Designing a minibinder against the signal recognition particle 19 kDa protein

The target, from an unclassified Candidatus Bathyarchaeota archaeon: MRKRKGMCVVWPVYFDLNESRKLRRVPKELAITSPKLEEICRALDILGLRYEVVSGAAHPSRHWEKTGYLLVEKREPKEQLMRKIASLLKRIKARARRKV

The 82-residue starting binder: QFSLEDALDILAKRLKKRYSKKAVKDMRKEFKKILKREQKGEIDYDAFNSQMLKFLIKKQGMSKKEAEKVVDAFWDAMIDAQ

Modelled complex:
């Protein structure tokens, strides 16, 4: 995993309802099932946040899952950033389900 | 890239089904004003929602529940504009 100055690493597992607090970085109320990198990118685009996509990478604690991750420009505490993303991500996921 | 103006157009069309032309115009103006306060084009989700709710309740006279539905509609329009 590469570190970049002024950037915060964001993994899909951070928002996963089915993960323990060791990996999930938001409360269950803000988590979703099976968060996808593309959905997180949509949330970031809507919020106007700058980011880079790092494809094909796996979180060390989930080395078998190559979800990729995001490097997001950090202008606020990481906790606040995670909550912003999670809130919008949950809405994006809910709207996608309604089209089934 | 989506456009904020496209999202606001979508929202305005949806709001006009319930609110007067003047009310919708006033809401659109205030939403743009709040967004201009955000740093460098970024939206602070919680701060924006708080400011929108305050405006809708205090200046538009909405109940908290009604105002929350309008805030929800704004985010739905933003998603749909993508």
């Amino acid at each position: 995993m590469r570190k970049r100055k002024g950037m915060c690493v964001v993994w899909p597992v951070y928002f996963d309802l089915n993960e323990s607090r060791k990996l999930r970085r938001v409360p269950k109320e803000l988590a979703i099932t099976s968060p996808k990198l593309e959905e997180i990118c949509r949330a970031l685009d809507i919020l106007g946040l700058r980011y880079e996509v790092v494809s094909g990478a796996a979180h060390p604690s989930r080395h078998w899952e190559k979800t990729g991750y995001l490097l997001v420009e950090k202008r606020e505490p990481k906790e606040q950033l995670m909550r912003k993303i999670a809130s919008l991500l949950k809405r994006i996921k809910a709207r996608a389900r309604r089209k089934v | 890239q989506f456009s904020l103006e496209d999202a606001l157009d979508i929202l305005a069309k949806r709001l006009k089904k319930r609110y007067s032309k003047k009310a919708v115009k006033d809401m659109r103006k205030e939403f743009k004003k709040i967004l201009k306060r955000e740093q460098k084009g970024e939206i602070d989700y919680d701060a924006f929602n708080s400011q929108m709710l305050k405006f809708l309740i205090k200046k538009q006279g909405m109940s908290k529940k009604e105002a929350e539905k309008v805030v929800d509609a704004f985010w739905d329009a933003m998603i749909d504009a993508q």

The site on this signal recognition particle 19 kDa protein is mostly helical. The target's Ile46, Leu47, Leu88 and Ile92 form a hydrophobic patch, bordered by the basic Arg42, Arg75, Lys84, Arg91 and Arg95 and the acidic Asp45 and Glu76. The starting binder meets it mainly with helix 4 and the stretch leading into helix 3.

All structures and binding outcomes here are computed, not measured. Every edit is in the binder, and each mutant is compared with the reference, the best design up to that point.

Changing isoleucine 79 to tryptophan gives a mutant that ranks worse. Ile79, on helix 4, sits among the target's Ile46, Arg91, Ile92 and Arg95. The indole may be too large for that space, but the mutant cannot be placed reliably on the target, so its contacts are unknown.

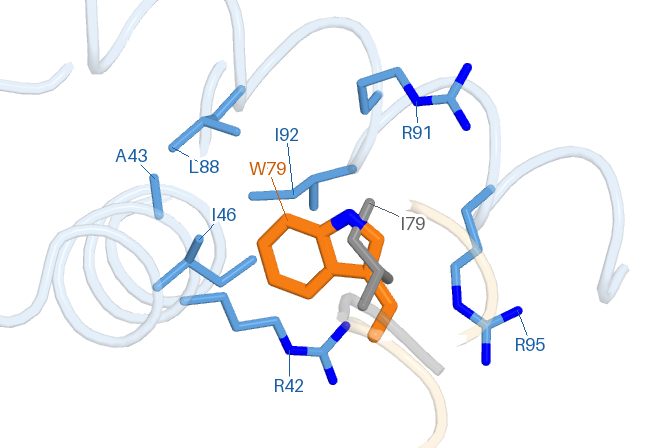
Isoleucine 79 to tryptophan, with the old side chain gray, the new one orange and target residues, including Ile46, Ile92 and Arg95, blue. Each close-up shows one of several predicted models, with close polar atoms joined by dashes; the description keeps to bonds found in a majority of the models.

Phenylalanine 2 to tyrosine leaves the ranking about the same. Neither ring, in the loop at the binder's N terminus, keeps a lasting contact with the target.

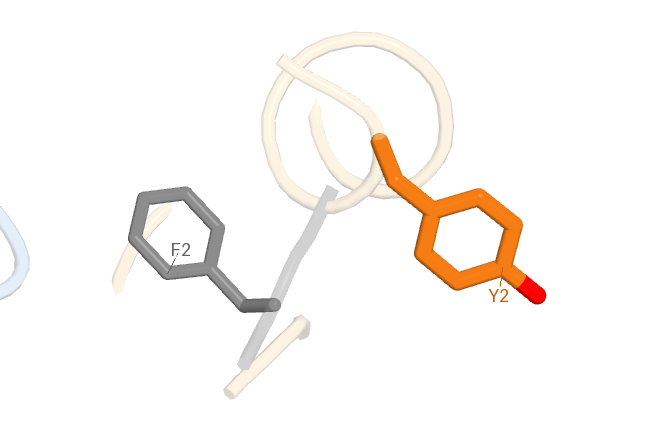
Phenylalanine 2 to tyrosine, with the old binder laid onto the new pose and no target residue near enough to draw.

With tryptophan 75 to isoleucine, the modelled interaction gets stronger, and this mutant becomes the reference. The tryptophan on helix 4 lies against the target's Ile46, Leu88 and Arg91, whereas isoleucine only grazes Leu88 and Arg91. The binder's Glu42 lets go of target Leu49 and Arg75, its Ile43 loses a backbone hydrogen bond to target Leu47, and its Asp46 gains a salt bridge to target Lys84 while nearing target Glu76. Removing bulk seems to let the binder settle differently.

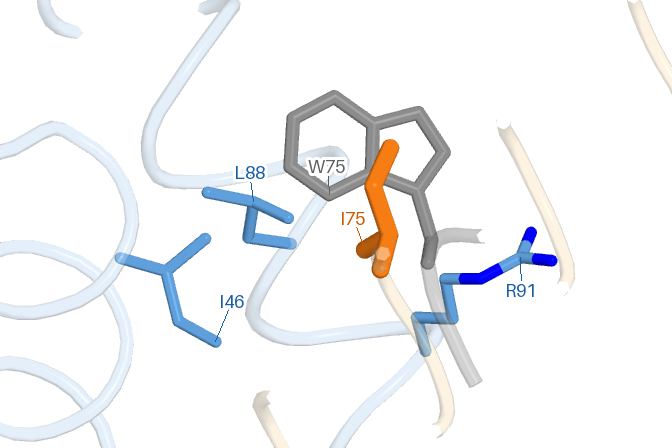
Tryptophan 75 to isoleucine, beside target Ile46, Leu88 and Arg91.

The next mutant combines glutamate 38 to methionine, aspartate 46 to asparagine and aspartate 72 to asparagine. It ranks better, and all three edits are carried forward. On helix 2, position 38 trades a hydrogen bond to the backbone of target Gly48 for hydrophobic contact with target Leu47. The binder's Asn46 hydrogen bonds to target Lys84 in place of the salt bridge, and its Asn72 gives up the salt bridge to target Arg91. The new packing could explain the gain, but this mutant does not separate the edits.

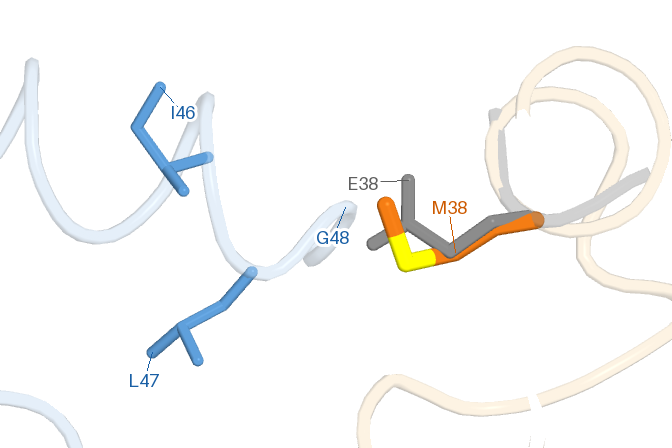
Glutamate 38 to methionine, with target Ile46, Leu47 and Gly48.

Asparagine 72 to tyrosine weakens the modelled interaction. The ring rests on target Arg91, which the asparagine only brushes, and the binder's Gln39 and Asp80 pick up contacts with target Gly48 and Lys99, respectively. These added contacts do not explain the loss.

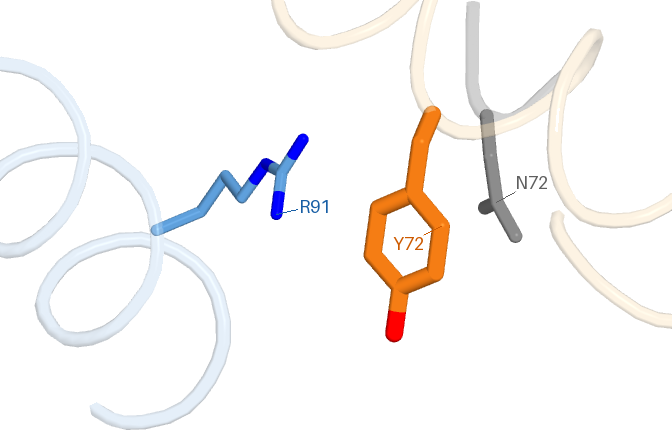
Asparagine 72 to tyrosine, next to target Arg91.

Together, phenylalanine 2 to tyrosine, aspartate 44 to glutamate and asparagine 46 to glutamate rank far worse. The binder's Phe2 by now touches target Ile46, and Tyr2 loses that contact. Position 44 stays at the fringe of target Arg75, while the binder's Glu46 forms a salt bridge with target Lys84. The longer acids may fit poorly around the start of helix 3, though no single edit can be blamed.

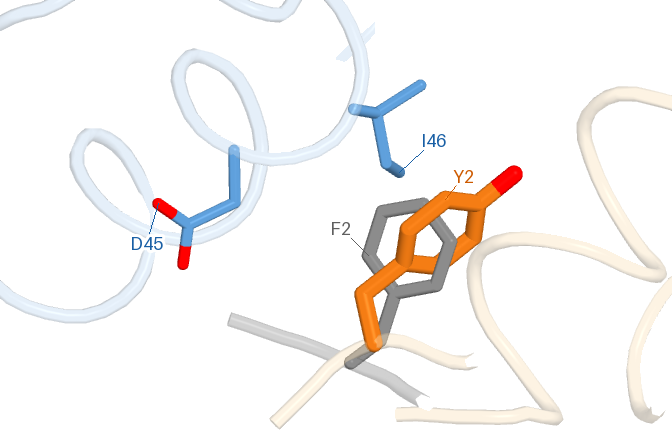
Phenylalanine 2 to tyrosine, with target Asp45 and Ile46.

Asparagine 46 to aspartate, which restores the starting residue, ranks better and gives the new reference. The hydrogen bond to target Lys84 becomes a salt bridge again, which probably outweighs the repulsion from nearby target Glu76. This suggests that the earlier triple mutant owes its gain to position 38, position 72 or both.

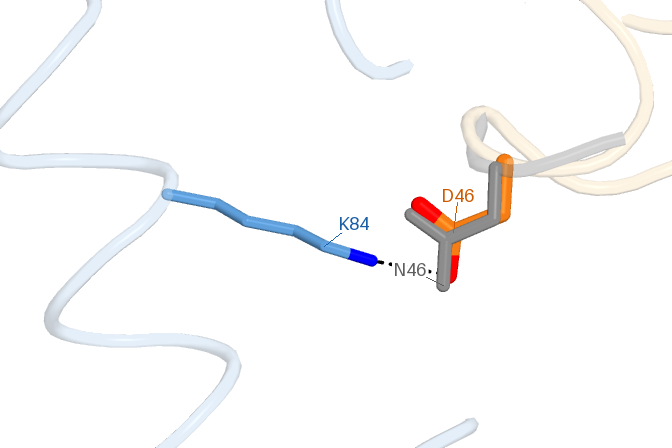
Asparagine 46 to aspartate, beside target Lys84.

Made alone on this reference, phenylalanine 2 to tyrosine has little effect on the ranking. Tyrosine keeps the contact with target Ile46 and also reaches target Asp45. The hydroxyl appears to be tolerated, which points toward the glutamates as the cause of the earlier large drop.

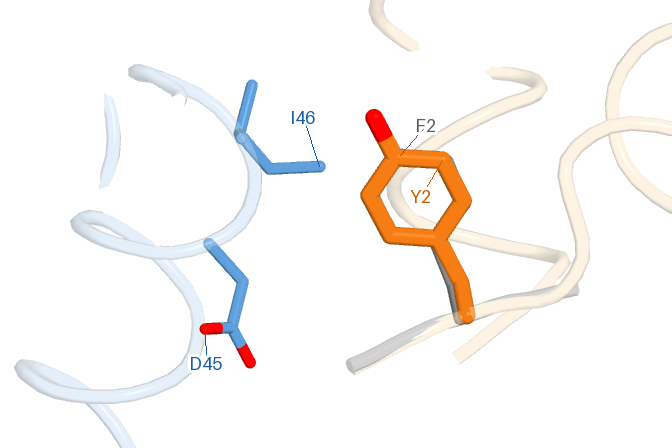
Phenylalanine 2 to tyrosine, near target Asp45 and Ile46.

Arginine 14 to glutamate also ranks about level. The edit, on helix 1, removes a positive charge near target Arg95, but the glutamate finds no stable partner. That repulsion presumably costs little, and the binder keeps Arg14.

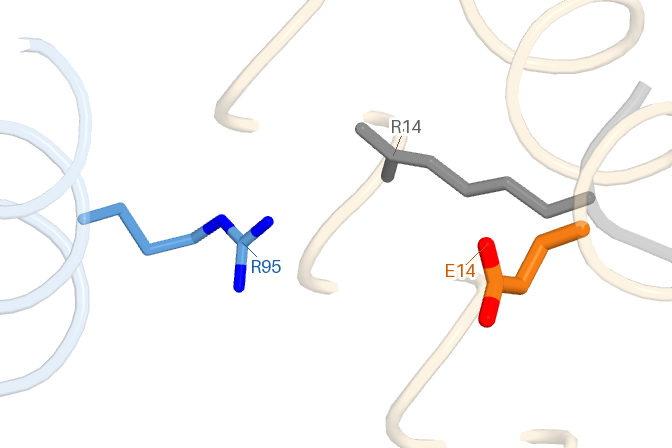
Arginine 14 to glutamate, with target Arg95.

With methionine 38 to glycine, asparagine 72 to aspartate and alanine 73 to valine, the modelled interaction gets weaker. Glycine gives up the methionine's contacts with target Leu47 and Gly48 and may also loosen helix 2. Position 72 keeps a backbone hydrogen bond to target Arg91, although the binder's Ile75 slips off that arginine, and position 73 stays clear of the target. The missing side chain at 38 is a likely cause, but it is not tested alone.

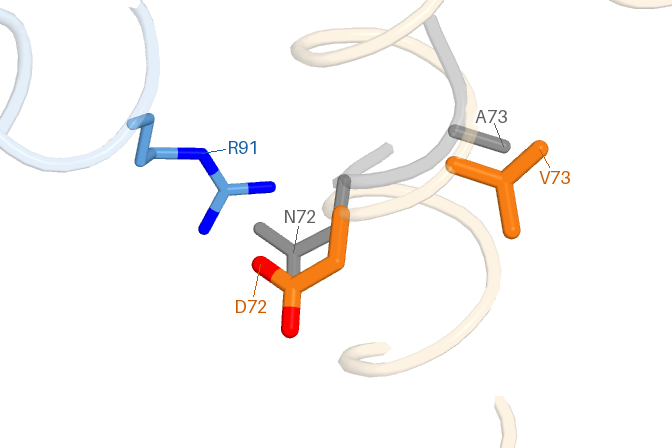
Asparagine 72 to aspartate and alanine 73 to valine, with target Arg91.

A mutant carrying aspartate 44 to tyrosine, aspartate 76 to glutamate and glutamine 82 to methionine ranks far worse. The tyrosine spreads over target Leu49, Arg75 and Glu76, and the glutamate preserves the salt bridges to target Arg91 and Arg95. At the binder's C terminus, methionine still lies against target Arg42 and Ile46 but cannot reproduce the glutamine's hydrogen bonds to that arginine's side chain and backbone. The binder's Ile79 loses its backbone hydrogen bond to the same arginine. Losing this polar anchor may matter, as may the bulk at 44.

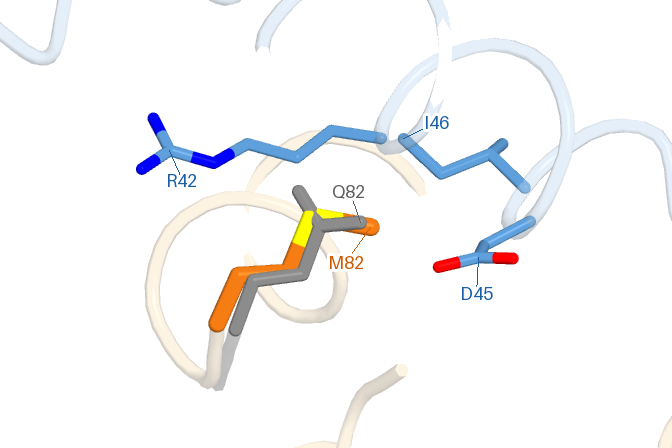
Glutamine 82 to methionine, beside target Arg42, Asp45 and Ile46.

Glutamine 1 to histidine, methionine 38 to histidine and asparagine 72 to aspartate together leave the modelled interaction about as strong as before. Position 1 keeps its backbone hydrogen bond to target Asp45. The binder's His38 exchanges packing for a hydrogen bond to the backbone of target Ile46, and its Asp72 regains the salt bridge to target Arg91. The edits may be neutral or may offset one another, and none is kept.

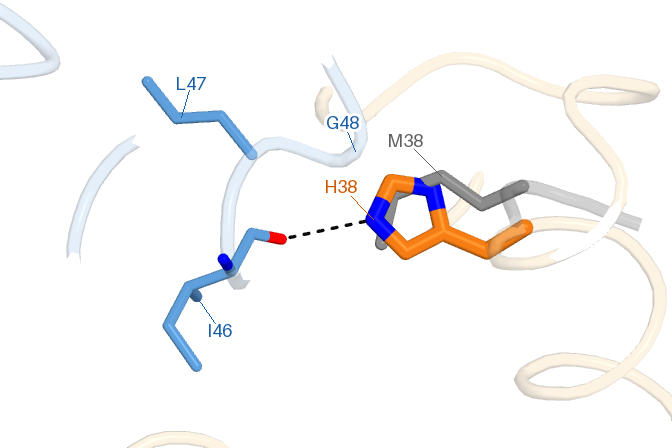
Methionine 38 to histidine, with target Ile46, Leu47 and Gly48.

Combining phenylalanine 2 to leucine, isoleucine 43 to glutamate and aspartate 80 to phenylalanine makes the modelled interaction far weaker. In the reference, Phe2 contacts target Ile46, Ile43 skims target Arg75 and Asp80 forms a salt bridge with target Arg95. Removing that charge pair is a plausible cost, but the mutant yields no trustworthy bound arrangement from which to judge.

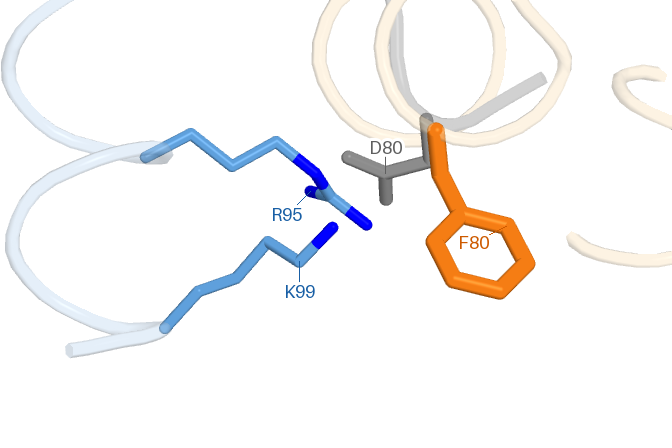
Aspartate 80 to phenylalanine, with target Arg95 and Lys99.

Aspartate 44 to tryptophan ranks worse. The aspartate hardly reaches target Arg75, while the indole covers target Leu49, Arg75 and Glu76. Every mutant with a larger residue here has fallen behind, so this loop position may favor a short side chain, perhaps because aspartate can cap the start of helix 3.

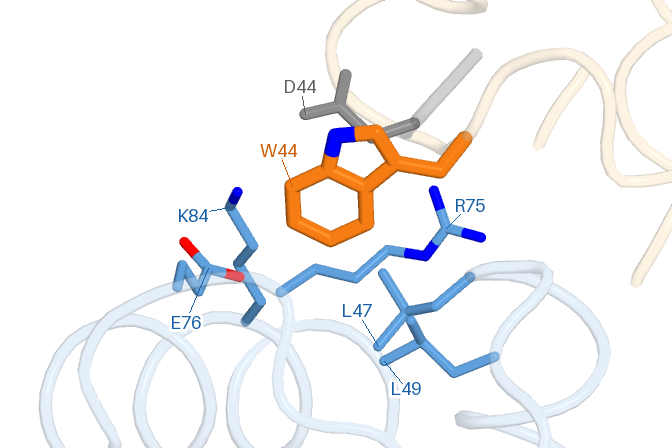
Aspartate 44 to tryptophan, among target residues including Leu49, Arg75 and Glu76.

Arginine 14 to lysine makes no real difference to the ranking. The positive charge remains near target Arg95, and with glutamate equally neutral, this position seems to contribute little.

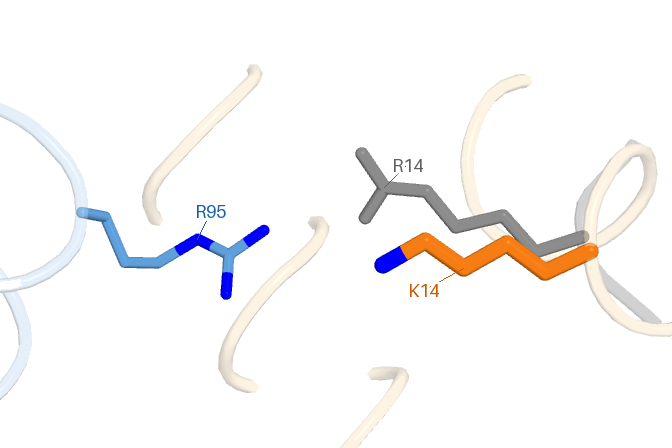
Arginine 14 to lysine, near target Arg95.

Isoleucine 75 to arginine gives a weaker modelled interaction. The longer side chain reaches target Leu88 but brings a positive charge up to target Arg91, which loses its backbone hydrogen bond with the binder's Asn72. Repulsion probably contributes, and the earlier tryptophan suggests that size does too.

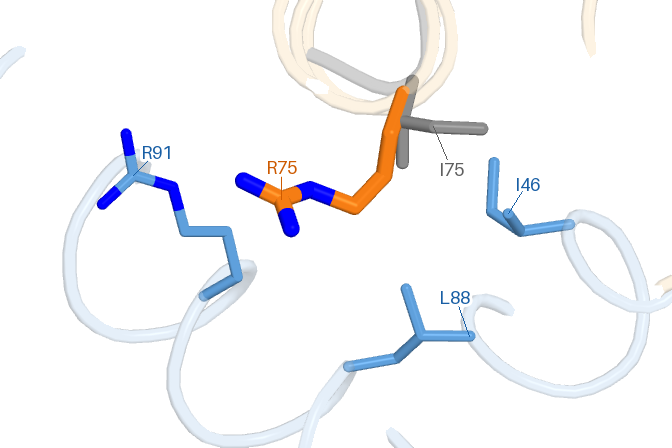
Isoleucine 75 to arginine, with target Ile46, Leu88 and Arg91.

A mutant with methionine 38 to phenylalanine, glutamine 39 to arginine and methionine 62 to leucine ranks better and becomes the reference. Like the methionine, the binder's Phe38 lies over target Leu47 and Gly48, while positions 39 and 62 have no persistent target contact before or after. The binder's Gln1 and Ile75 lose their contacts with target Asp45 and Arg91, respectively. A rigid ring may suit the patch, or the other edits may help the fold, and the contacts cannot settle which.

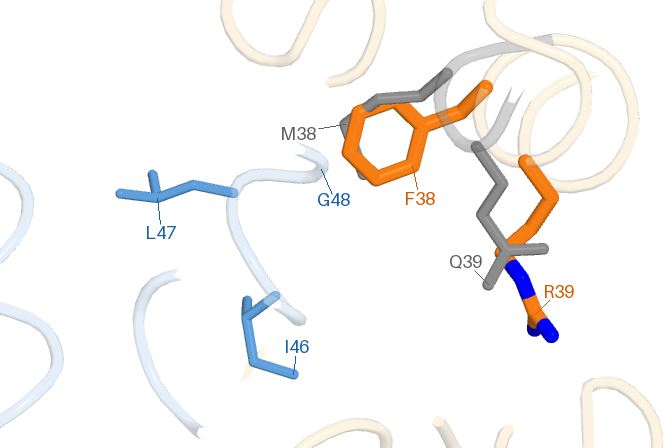
Methionine 38 to phenylalanine and glutamine 39 to arginine, with target Ile46, Leu47 and Gly48.

That mutant is the best overall, ranking far better than the start, with a confidently predicted interface. It differs from the starting binder by Phe38, Arg39, Leu62, Asn72 and Ile75.

Its sequence is: QFSLEDALDILAKRLKKRYSKKAVKDMRKEFKKILKRFRKGEIDYDAFNSQMLKFLIKKQGLSKKEAEKVVNAFIDAMIDAQ

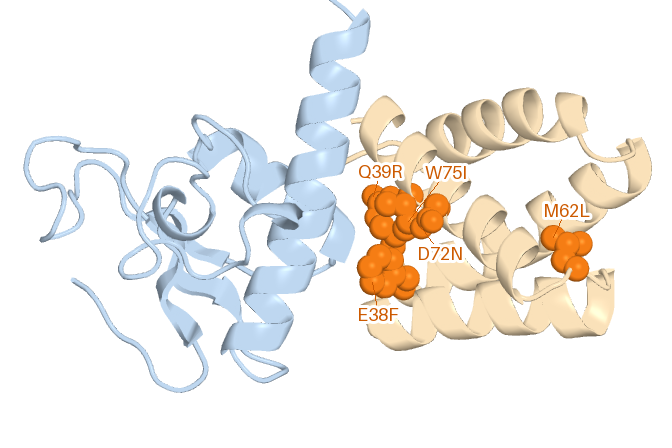
The whole final complex, with the target pale blue, the binder pale orange and side chains that differ from the start as orange spheres.

The predictions favor a binder that covers the target's Ile46 and Leu47 with hydrophobic side chains. Here the binder's Phe2, Phe38, Tyr45, Met78 and Ile79 do that work, although positions 45 and 78 are never varied. At binder positions 75 and 79, a medium-sized aliphatic residue is preferred to tryptophan.

Around that patch, the favored design pairs short acidic or polar side chains with the target's basic residues. Binder Asp46 meets target Lys84, binder Asp76 meets target Arg91 and Arg95, binder Asp80 also meets target Arg95, and binder Gln82 hydrogen bonds to target Arg42. Of these, only Asp46 is supported by an isolated edit. The predictions argue against arginine at 75, tyrosine at 72, bulk at 44 and, less certainly, glycine at 38. A side chain that touches more of this target often ranks worse, so added contact alone is a poor reason to keep an edit.